A tryptophan stands out in the largely helical site examined here, where it is joined by aliphatic and polar side chains and a stretch of loop. The target is a putative transposase helix-turn-helix domain-containing protein, and the binder is a nanobody of 113 residues. All structures and outcomes that follow are computed predictions, untested by experiment.

Target sequence: MLLGFKTELHPNNRQKTLLAKHAGVARHAYNWGLWLTRNILDHNSNNSSGKLKFPTSIDLHKLLVAMVKPNNYWYYEVSKTAPQYALRYLSNAWKRCFSKVSAQPKFKKKR

Starting nanobody: EVQLVESGGGVVQPGGSLRLSCVASRITFGLYFAAWYRQTPGNQRDWLATIDYADSTTYADSVKGRFTVSRDNAKNTVYLQMNSLRPEDTALYYCRDLLGDYWGQGTLVTVSS

Structure prediction before any mutation:
Amino acid sequence: MLLGFKTELHPNNRQKTLLAKHAGVARHAYNWGLWLTRNILDHNSNNSSGKLKFPTSIDLHKLLVAMVKPNNYWYYEVSKTAPQYALRYLSNAWKRCFSKVSAQPKFKKKR
Amino acid sequence: EVQLVESGGGVVQPGGSLRLSCVASRITFGLYFAAWYRQTPGNQRDWLATIDYADSTTYADSVKGRFTVSRDNAKNTVYLQMNSLRPEDTALYYCRDLLGDYWGQGTLVTVSS
């Protein structure tokens, strides 16, 4: 009868995969949100009429659910807090930029 | 490539109504930021109305109270309901996808007695 003791040889590999998925989702959501917000600002600077409201982090998350998640199934493999925090971080970066404390937010690279 | 097609234009008497449609095809994320414009001969395109992803709308003063923009995301369609039409509303009407800066070919509205 072979009764083995449990070992934790595999939790690190599963944890590494899940962390990588969360990081990928967060980076993608941040970069998508930056793309969207830059397009809104460019539209508003080039048009004297029909200006668009600059989105809050809540608005960005609603837009991400409508525009991004349906075509990117891997978003559903992680906690929804990953994209939410990424978009809140982006919103705070824009607030600092509009207050002239920091430069415009920059796209994040994969490492 | 995105294609926008306006329809619903035609000839109407002053005081009449028309509903224009703008259908988007070959689009990956829907018509979430859309606007209506119109153009008379020899003039630039005039902005009329904008609708954002949350159905928030804004209007030019010349059409406020008479025109209403709306959206049906299931059909990738944006509408312009035009009421109390006047001869000066005679124009070629365009829809525009604001994110991709795409325009339709336009639909002609003629208001004459």

Residues are numbered sequentially along each chain, not by an antibody scheme. Each step modifies the baseline, meaning the best design so far, and is judged against it.

## Step 1: Tyr53Ser

The Tyr53Ser form of the binder is predicted to grip the target about as tightly as the starting design. In CDR2, the tyrosine hydrogen-bonds to target Asp59 and lies against both that residue and Leu63, whereas serine keeps only the Leu63 contact. The Asp59 interaction thus appears dispensable in this setting. The baseline is unchanged.

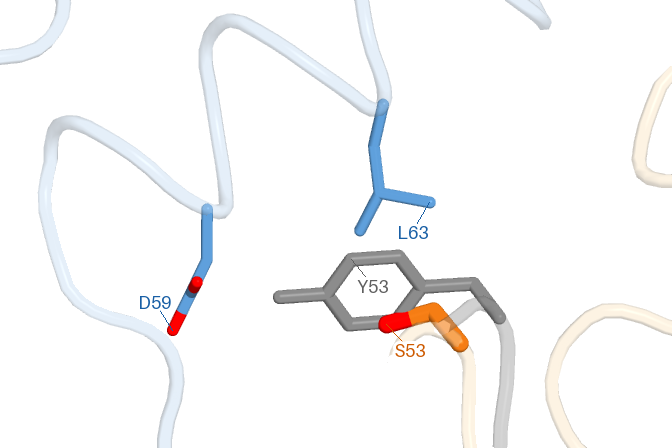
Tyr53Ser beside target Asp59 and Leu63, with the old side chain in gray, the new one in orange and target residues in blue. Here and below, any dashes link polar atoms that lie close in one sampled model; the description keeps to bonds found in a majority of the models.

## Step 2: Arg96Gln

Arg96Gln, in CDR3, brings no appreciable change in predicted binding. The arginine hydrogen-bonds to target Asn47, while the shorter, neutral glutamine finds no lasting partner. That bond probably contributes little, as is common when water can satisfy the same groups. Arg96 stays.

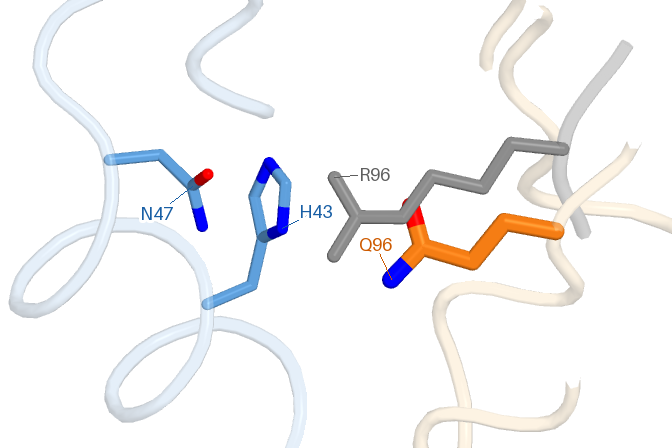
Arg96Gln with target His43 and Asn47.

## Step 3: Phe29Tyr

The binder is next changed by Phe29Tyr, and what follows is an enhancement of predicted binding. In CDR1, phenylalanine rests on target Met67, but tyrosine lies against target Trp35 instead. The added hydroxyl may favor a different placement of the ring, although it forms no evident hydrogen bond to the target. This variant becomes the baseline.

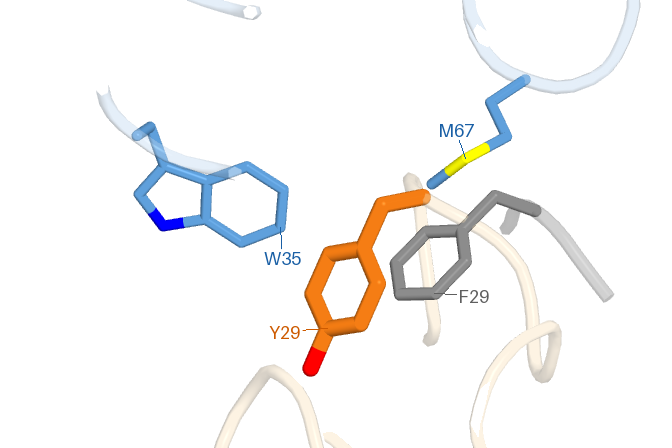
Phe29Tyr with target Trp35 and Met67.

## Step 4: Leu99Thr

One would expect the Leu99Thr variant to bind more weakly than the baseline. The CDR3 leucine covers target Trp35 and Leu36. Threonine keeps Trp35 and gains a backbone hydrogen bond with target Asn39, but loses Leu36. Elsewhere, the backbone of binder Thr28 bonds to target Asn71, and binder Tyr29 meets target Met67. These gains apparently fail to make up for the lost hydrophobic surface, and Leu99 is retained.

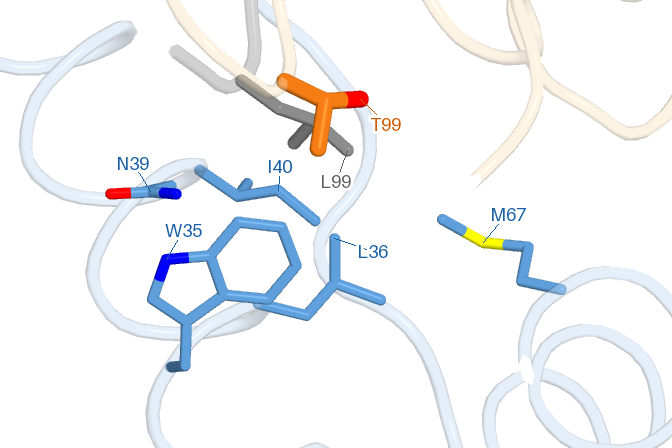
Leu99Thr among target Trp35, Leu36, Asn39, Ile40 and Met67.

## Step 5: Tyr53Phe

The Tyr53Phe form is modelled as holding the target about as tightly as the baseline. The ring still lies against target Asp59 and Leu63, without the hydrogen bond to Asp59. Binder Thr28 and Tyr29 gain the same contacts as in the previous step, while binder Tyr32 loses a hydrogen bond to the backbone of target Ala66. The hydroxyl at position 53 again seems unnecessary, but the substitution is not adopted here.

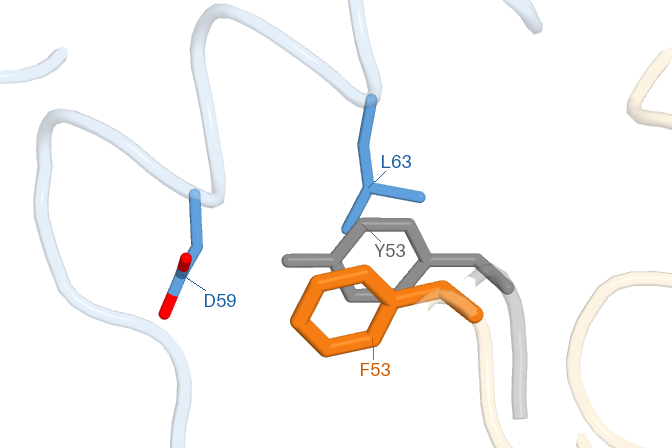
Tyr53Phe with target Asp59 and Leu63.

## Step 6: Thr50Ala

Thr50Ala, in CDR2, is a large regression in predicted binding. The threonine only grazes target Gly50 and Leu52, yet with alanine the complex cannot be modelled reliably. Such light contacts do not explain the result; the threonine may support the surrounding binder structure. It is kept.

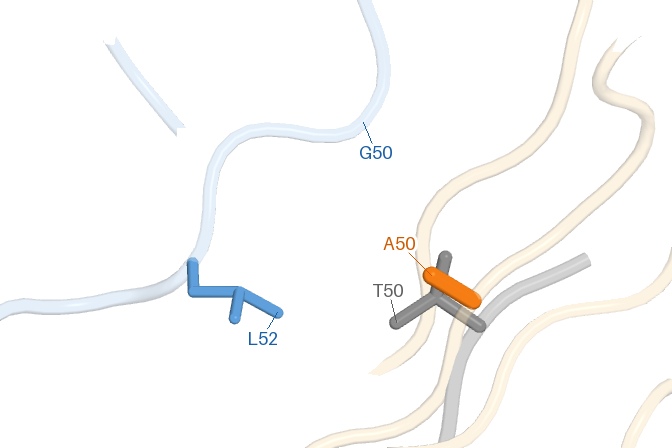
Thr50Ala near target Gly50 and Leu52.

## Step 7: Tyr53Phe, Ser56Asp, Thr58Ser and Gly100Tyr

Tyr53Phe, Ser56Asp, Thr58Ser and Gly100Tyr are introduced together, and predicted binding is enhanced. Phe53 gives up the hydrogen bond to target Asp59 but lies against Pro55 as well as Asp59 and Leu63. The other three positions previously had no persistent contact. Now, in CDR2, Asp56 forms a salt bridge with target Lys53 and Ser58 brushes target Gly50, while in CDR3 Tyr100 rests on target Trp35.

Neighboring contacts also shift. Binder Tyr29 moves from target Trp35 to Met67, and binder Leu99 reaches target Asn39. Binder Tyr32 loses its bond to the Ala66 backbone and takes over target Leu63 from binder Phe33. The added aromatic contact and charge pairing are plausible contributors, but no single substitution can be credited, and Tyr53Phe alone was neutral. All four enter the baseline.

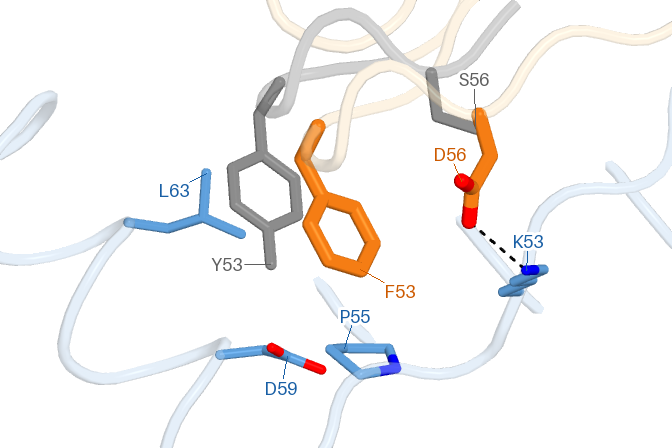
Tyr53Phe and Ser56Asp with target Lys53, Pro55, Asp59 and Leu63.

## Step 8: Tyr32Asn

The Tyr32Asn variant would be expected to bind more weakly. The CDR1 tyrosine spans target Leu63, Ala66 and Met67, whereas asparagine reaches only Leu63. Binder Phe33 trades target Leu36 for Leu63, and binder Leu99 trades target Asn39 for Met67. A small polar amide is probably poor cover for this nonpolar helical face, even with that rearrangement. Tyr32 remains.

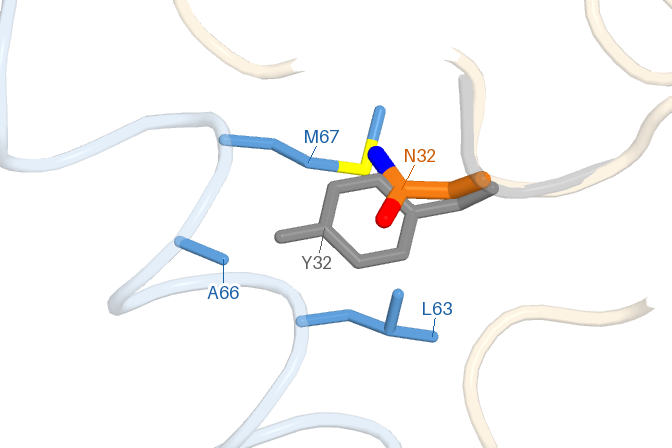
Tyr32Asn against target Leu63, Ala66 and Met67.

## Step 9: Thr28Ser

The Thr28Ser form is predicted to grip about as tightly as the baseline. Either residue at this CDR1 position hydrogen-bonds to target Asn71, so the threonine methyl group appears to matter little. The baseline keeps Thr28.

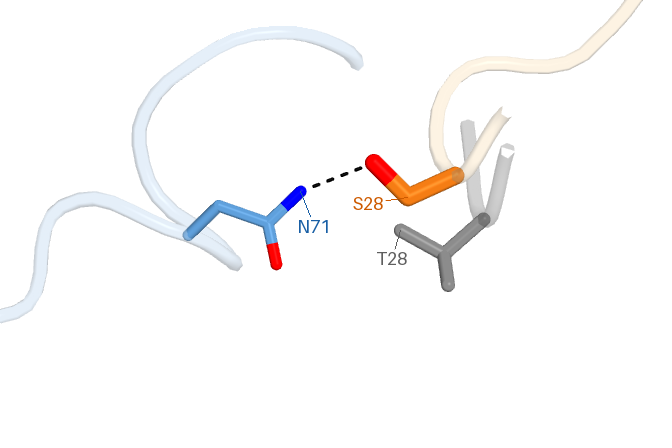
Thr28Ser beside target Asn71.

## Step 10: Gly30Pro

Gly30Pro, also in CDR1, is a predicted improvement on the baseline. Neither residue makes sustained contact with the target, and the interface changes appear in CDR2. Binder Thr50 settles against target Gly50, binder Asp52 hydrogen-bonds to the backbone of target Lys53, and binder Asp56 loses its salt bridge to that lysine. Proline restricts backbone motion and may hold CDR1 in a favorable shape, though the contacts do not establish this. Pro30 is carried forward.

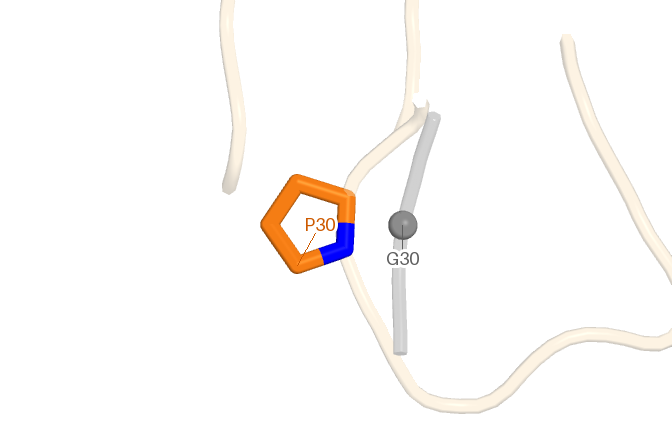
Gly30Pro, with no target residue near enough to be drawn.

## Step 11: Tyr29Met, Tyr32Val, Asp52Thr and Phe53Asn

The binder is changed by Tyr29Met, Tyr32Val, Asp52Thr and Phe53Asn, and predicted binding is severely impaired. In the baseline, the tyrosines together cover target Leu63, Ala66 and Met67, Asp52 engages target Leu52 and the Lys53 backbone, and Phe53 spans target Lys53, Pro55, Asp59 and Leu63. The variant has no dependable placement on the target. Removing three aromatic rings probably costs much of the fit, but the individual effects cannot be separated. None of the substitutions is kept.

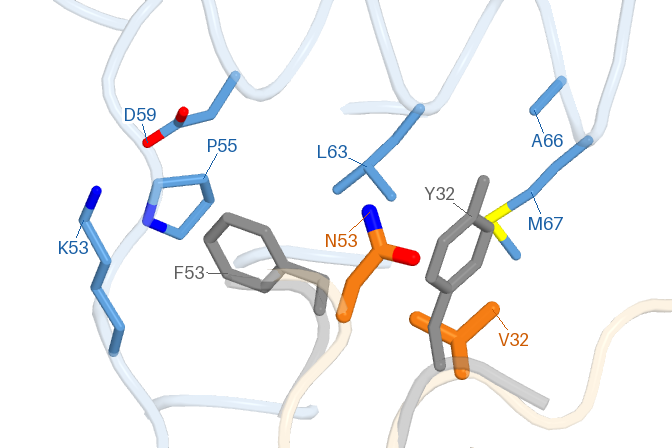
Phe53Asn and Tyr32Val, laid onto the baseline pose, with target Lys53, Pro55, Asp59, Leu63, Ala66 and Met67.

## Step 12: Phe53Met

One would expect the Phe53Met variant to bind far more weakly. The phenylalanine bridges target Lys53, Pro55, Asp59 and Leu63, while methionine yields no trustworthy model of the complex. Since serine was tolerated in the starting design, a ring is not always required here. The position may have become more demanding as its contacts broadened, or methionine may suit it particularly badly. Phe53 stays.

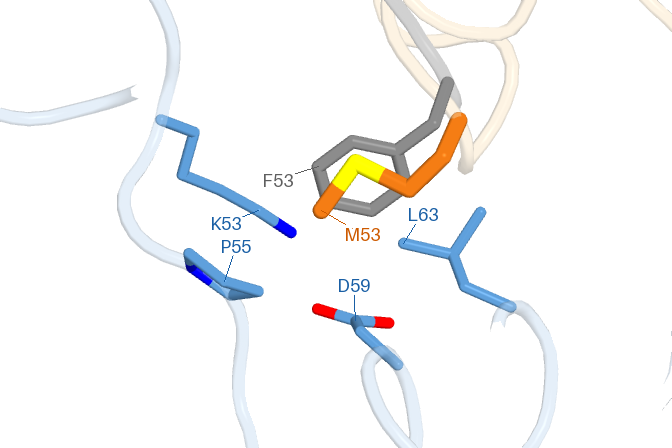
Phe53Met with target Lys53, Pro55, Asp59 and Leu63.

## Step 13: Leu98Phe

The Leu98Phe form is predicted to grip much less tightly. The CDR3 leucine touches both target His43 and Leu52. Phenylalanine keeps only Leu52, and binder Thr50 loses contact with target Gly50. The larger, flat side chain may fit poorly between helix and loop despite being hydrophobic. The substitution is discarded.

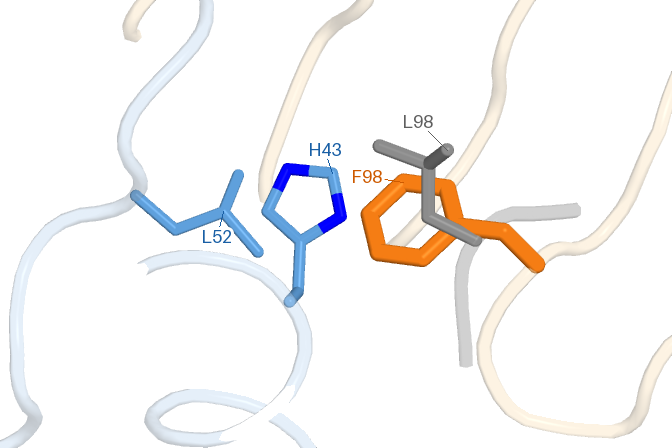
Leu98Phe with target His43 and Leu52.

## Step 14: Leu98Arg

Leu98Arg is a large predicted regression from the baseline. Arginine lies against target His43 and hydrogen-bonds to it, but gives up the leucine's contact with target Leu52. Binder Ser58 gains target Gly50, while binder Trp47 loses target Ser49 and binder Thr50 loses Gly50. A long, charged side chain seems to unsettle the fit along the target loop by more than the new bond repays. Leu98 is retained.

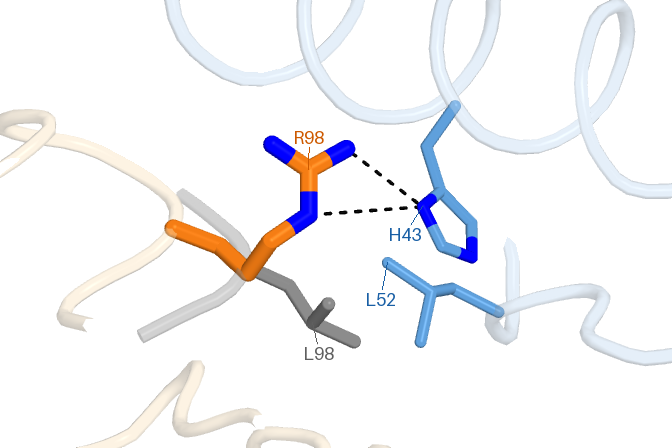
Leu98Arg with target His43 and Leu52.

## Step 15: Tyr29Phe

Tyr29Phe restores the starting residue, and what follows is a sharp impairment of predicted binding. Tyrosine sits firmly against target Met67, which phenylalanine now only skims. The direction agrees with step 3 and points to a role for the hydroxyl, perhaps in positioning the ring, though no hydrogen bond to the target accounts for it. Tyr29 stays.

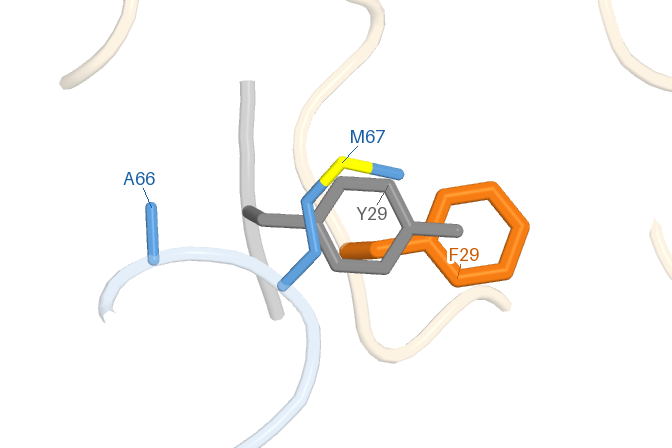
Tyr29Phe near target Ala66 and Met67.

## Step 16: Leu98Tyr

The Leu98Tyr variant would be expected to bind more weakly. Tyrosine preserves the leucine's contacts with target His43 and Leu52, which may be why it costs less than phenylalanine or arginine, but binder Leu99 loses target Asn39. Every replacement tried here is larger than leucine and disturbs another contact, suggesting limited room. The baseline is unchanged.

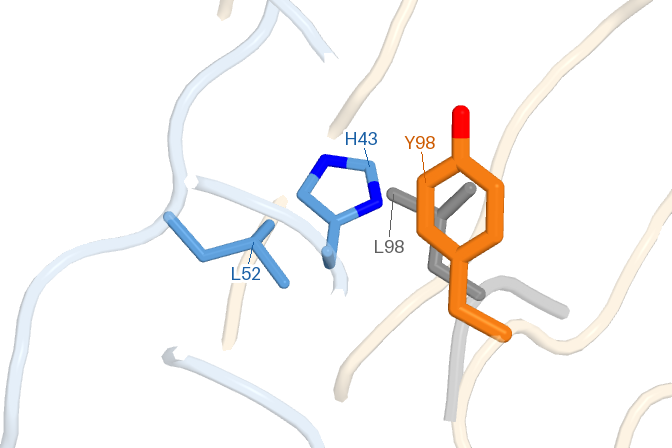
Leu98Tyr with target His43 and Leu52.

## The resulting design

The best design is the baseline reached at step 10, carrying Phe29Tyr, Gly30Pro, Tyr53Phe, Ser56Asp, Thr58Ser and Gly100Tyr. It is predicted to bind far better than the starting nanobody, and its interface is modelled with confidence.

Final nanobody: EVQLVESGGGVVQPGGSLRLSCVASRITYPLYFAAWYRQTPGNQRDWLATIDFADDTSYADSVKGRFTVSRDNAKNTVYLQMNSLRPEDTALYYCRDLLYDYWGQGTLVTVSS

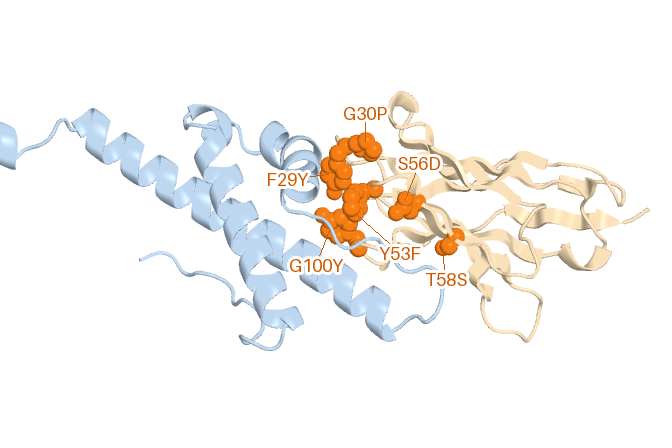
The whole final complex, with the target in pale blue, the binder in pale orange and the side chains that differ from the start as orange spheres.

The predictions favor broad aromatic and aliphatic cover of the target's helices. Binder Tyr29 and Tyr32 serve the face formed by target Leu63, Ala66 and Met67, with proline preferred to glycine at position 30. Binder Phe53 links that face to target Lys53, Pro55 and Asp59. Leucine is preferred at binder position 98, against target His43 and Leu52, and at position 99, against target Trp35, Leu36 and Asn39. Along the target loop, the predictions favor keeping binder Thr50.

Other contacts complete the modelled interface without having been tested singly: binder Phe33 on target Leu36, Ile40 and Leu52, framework Trp47 on target Ser49 and Gly50, binder Asp52 on the Lys53 backbone, and binder Tyr100 on target Trp35.

The predictions disfavor small polar residues at binder positions 32 and 99, bulky or positively charged ones at 98, alanine at 50, phenylalanine at 29 and methionine at 53. Hydrogen bonds to target Asp59 and Asn47 appear expendable, and a new polar contact is not predicted to compensate for lost hydrophobic fit.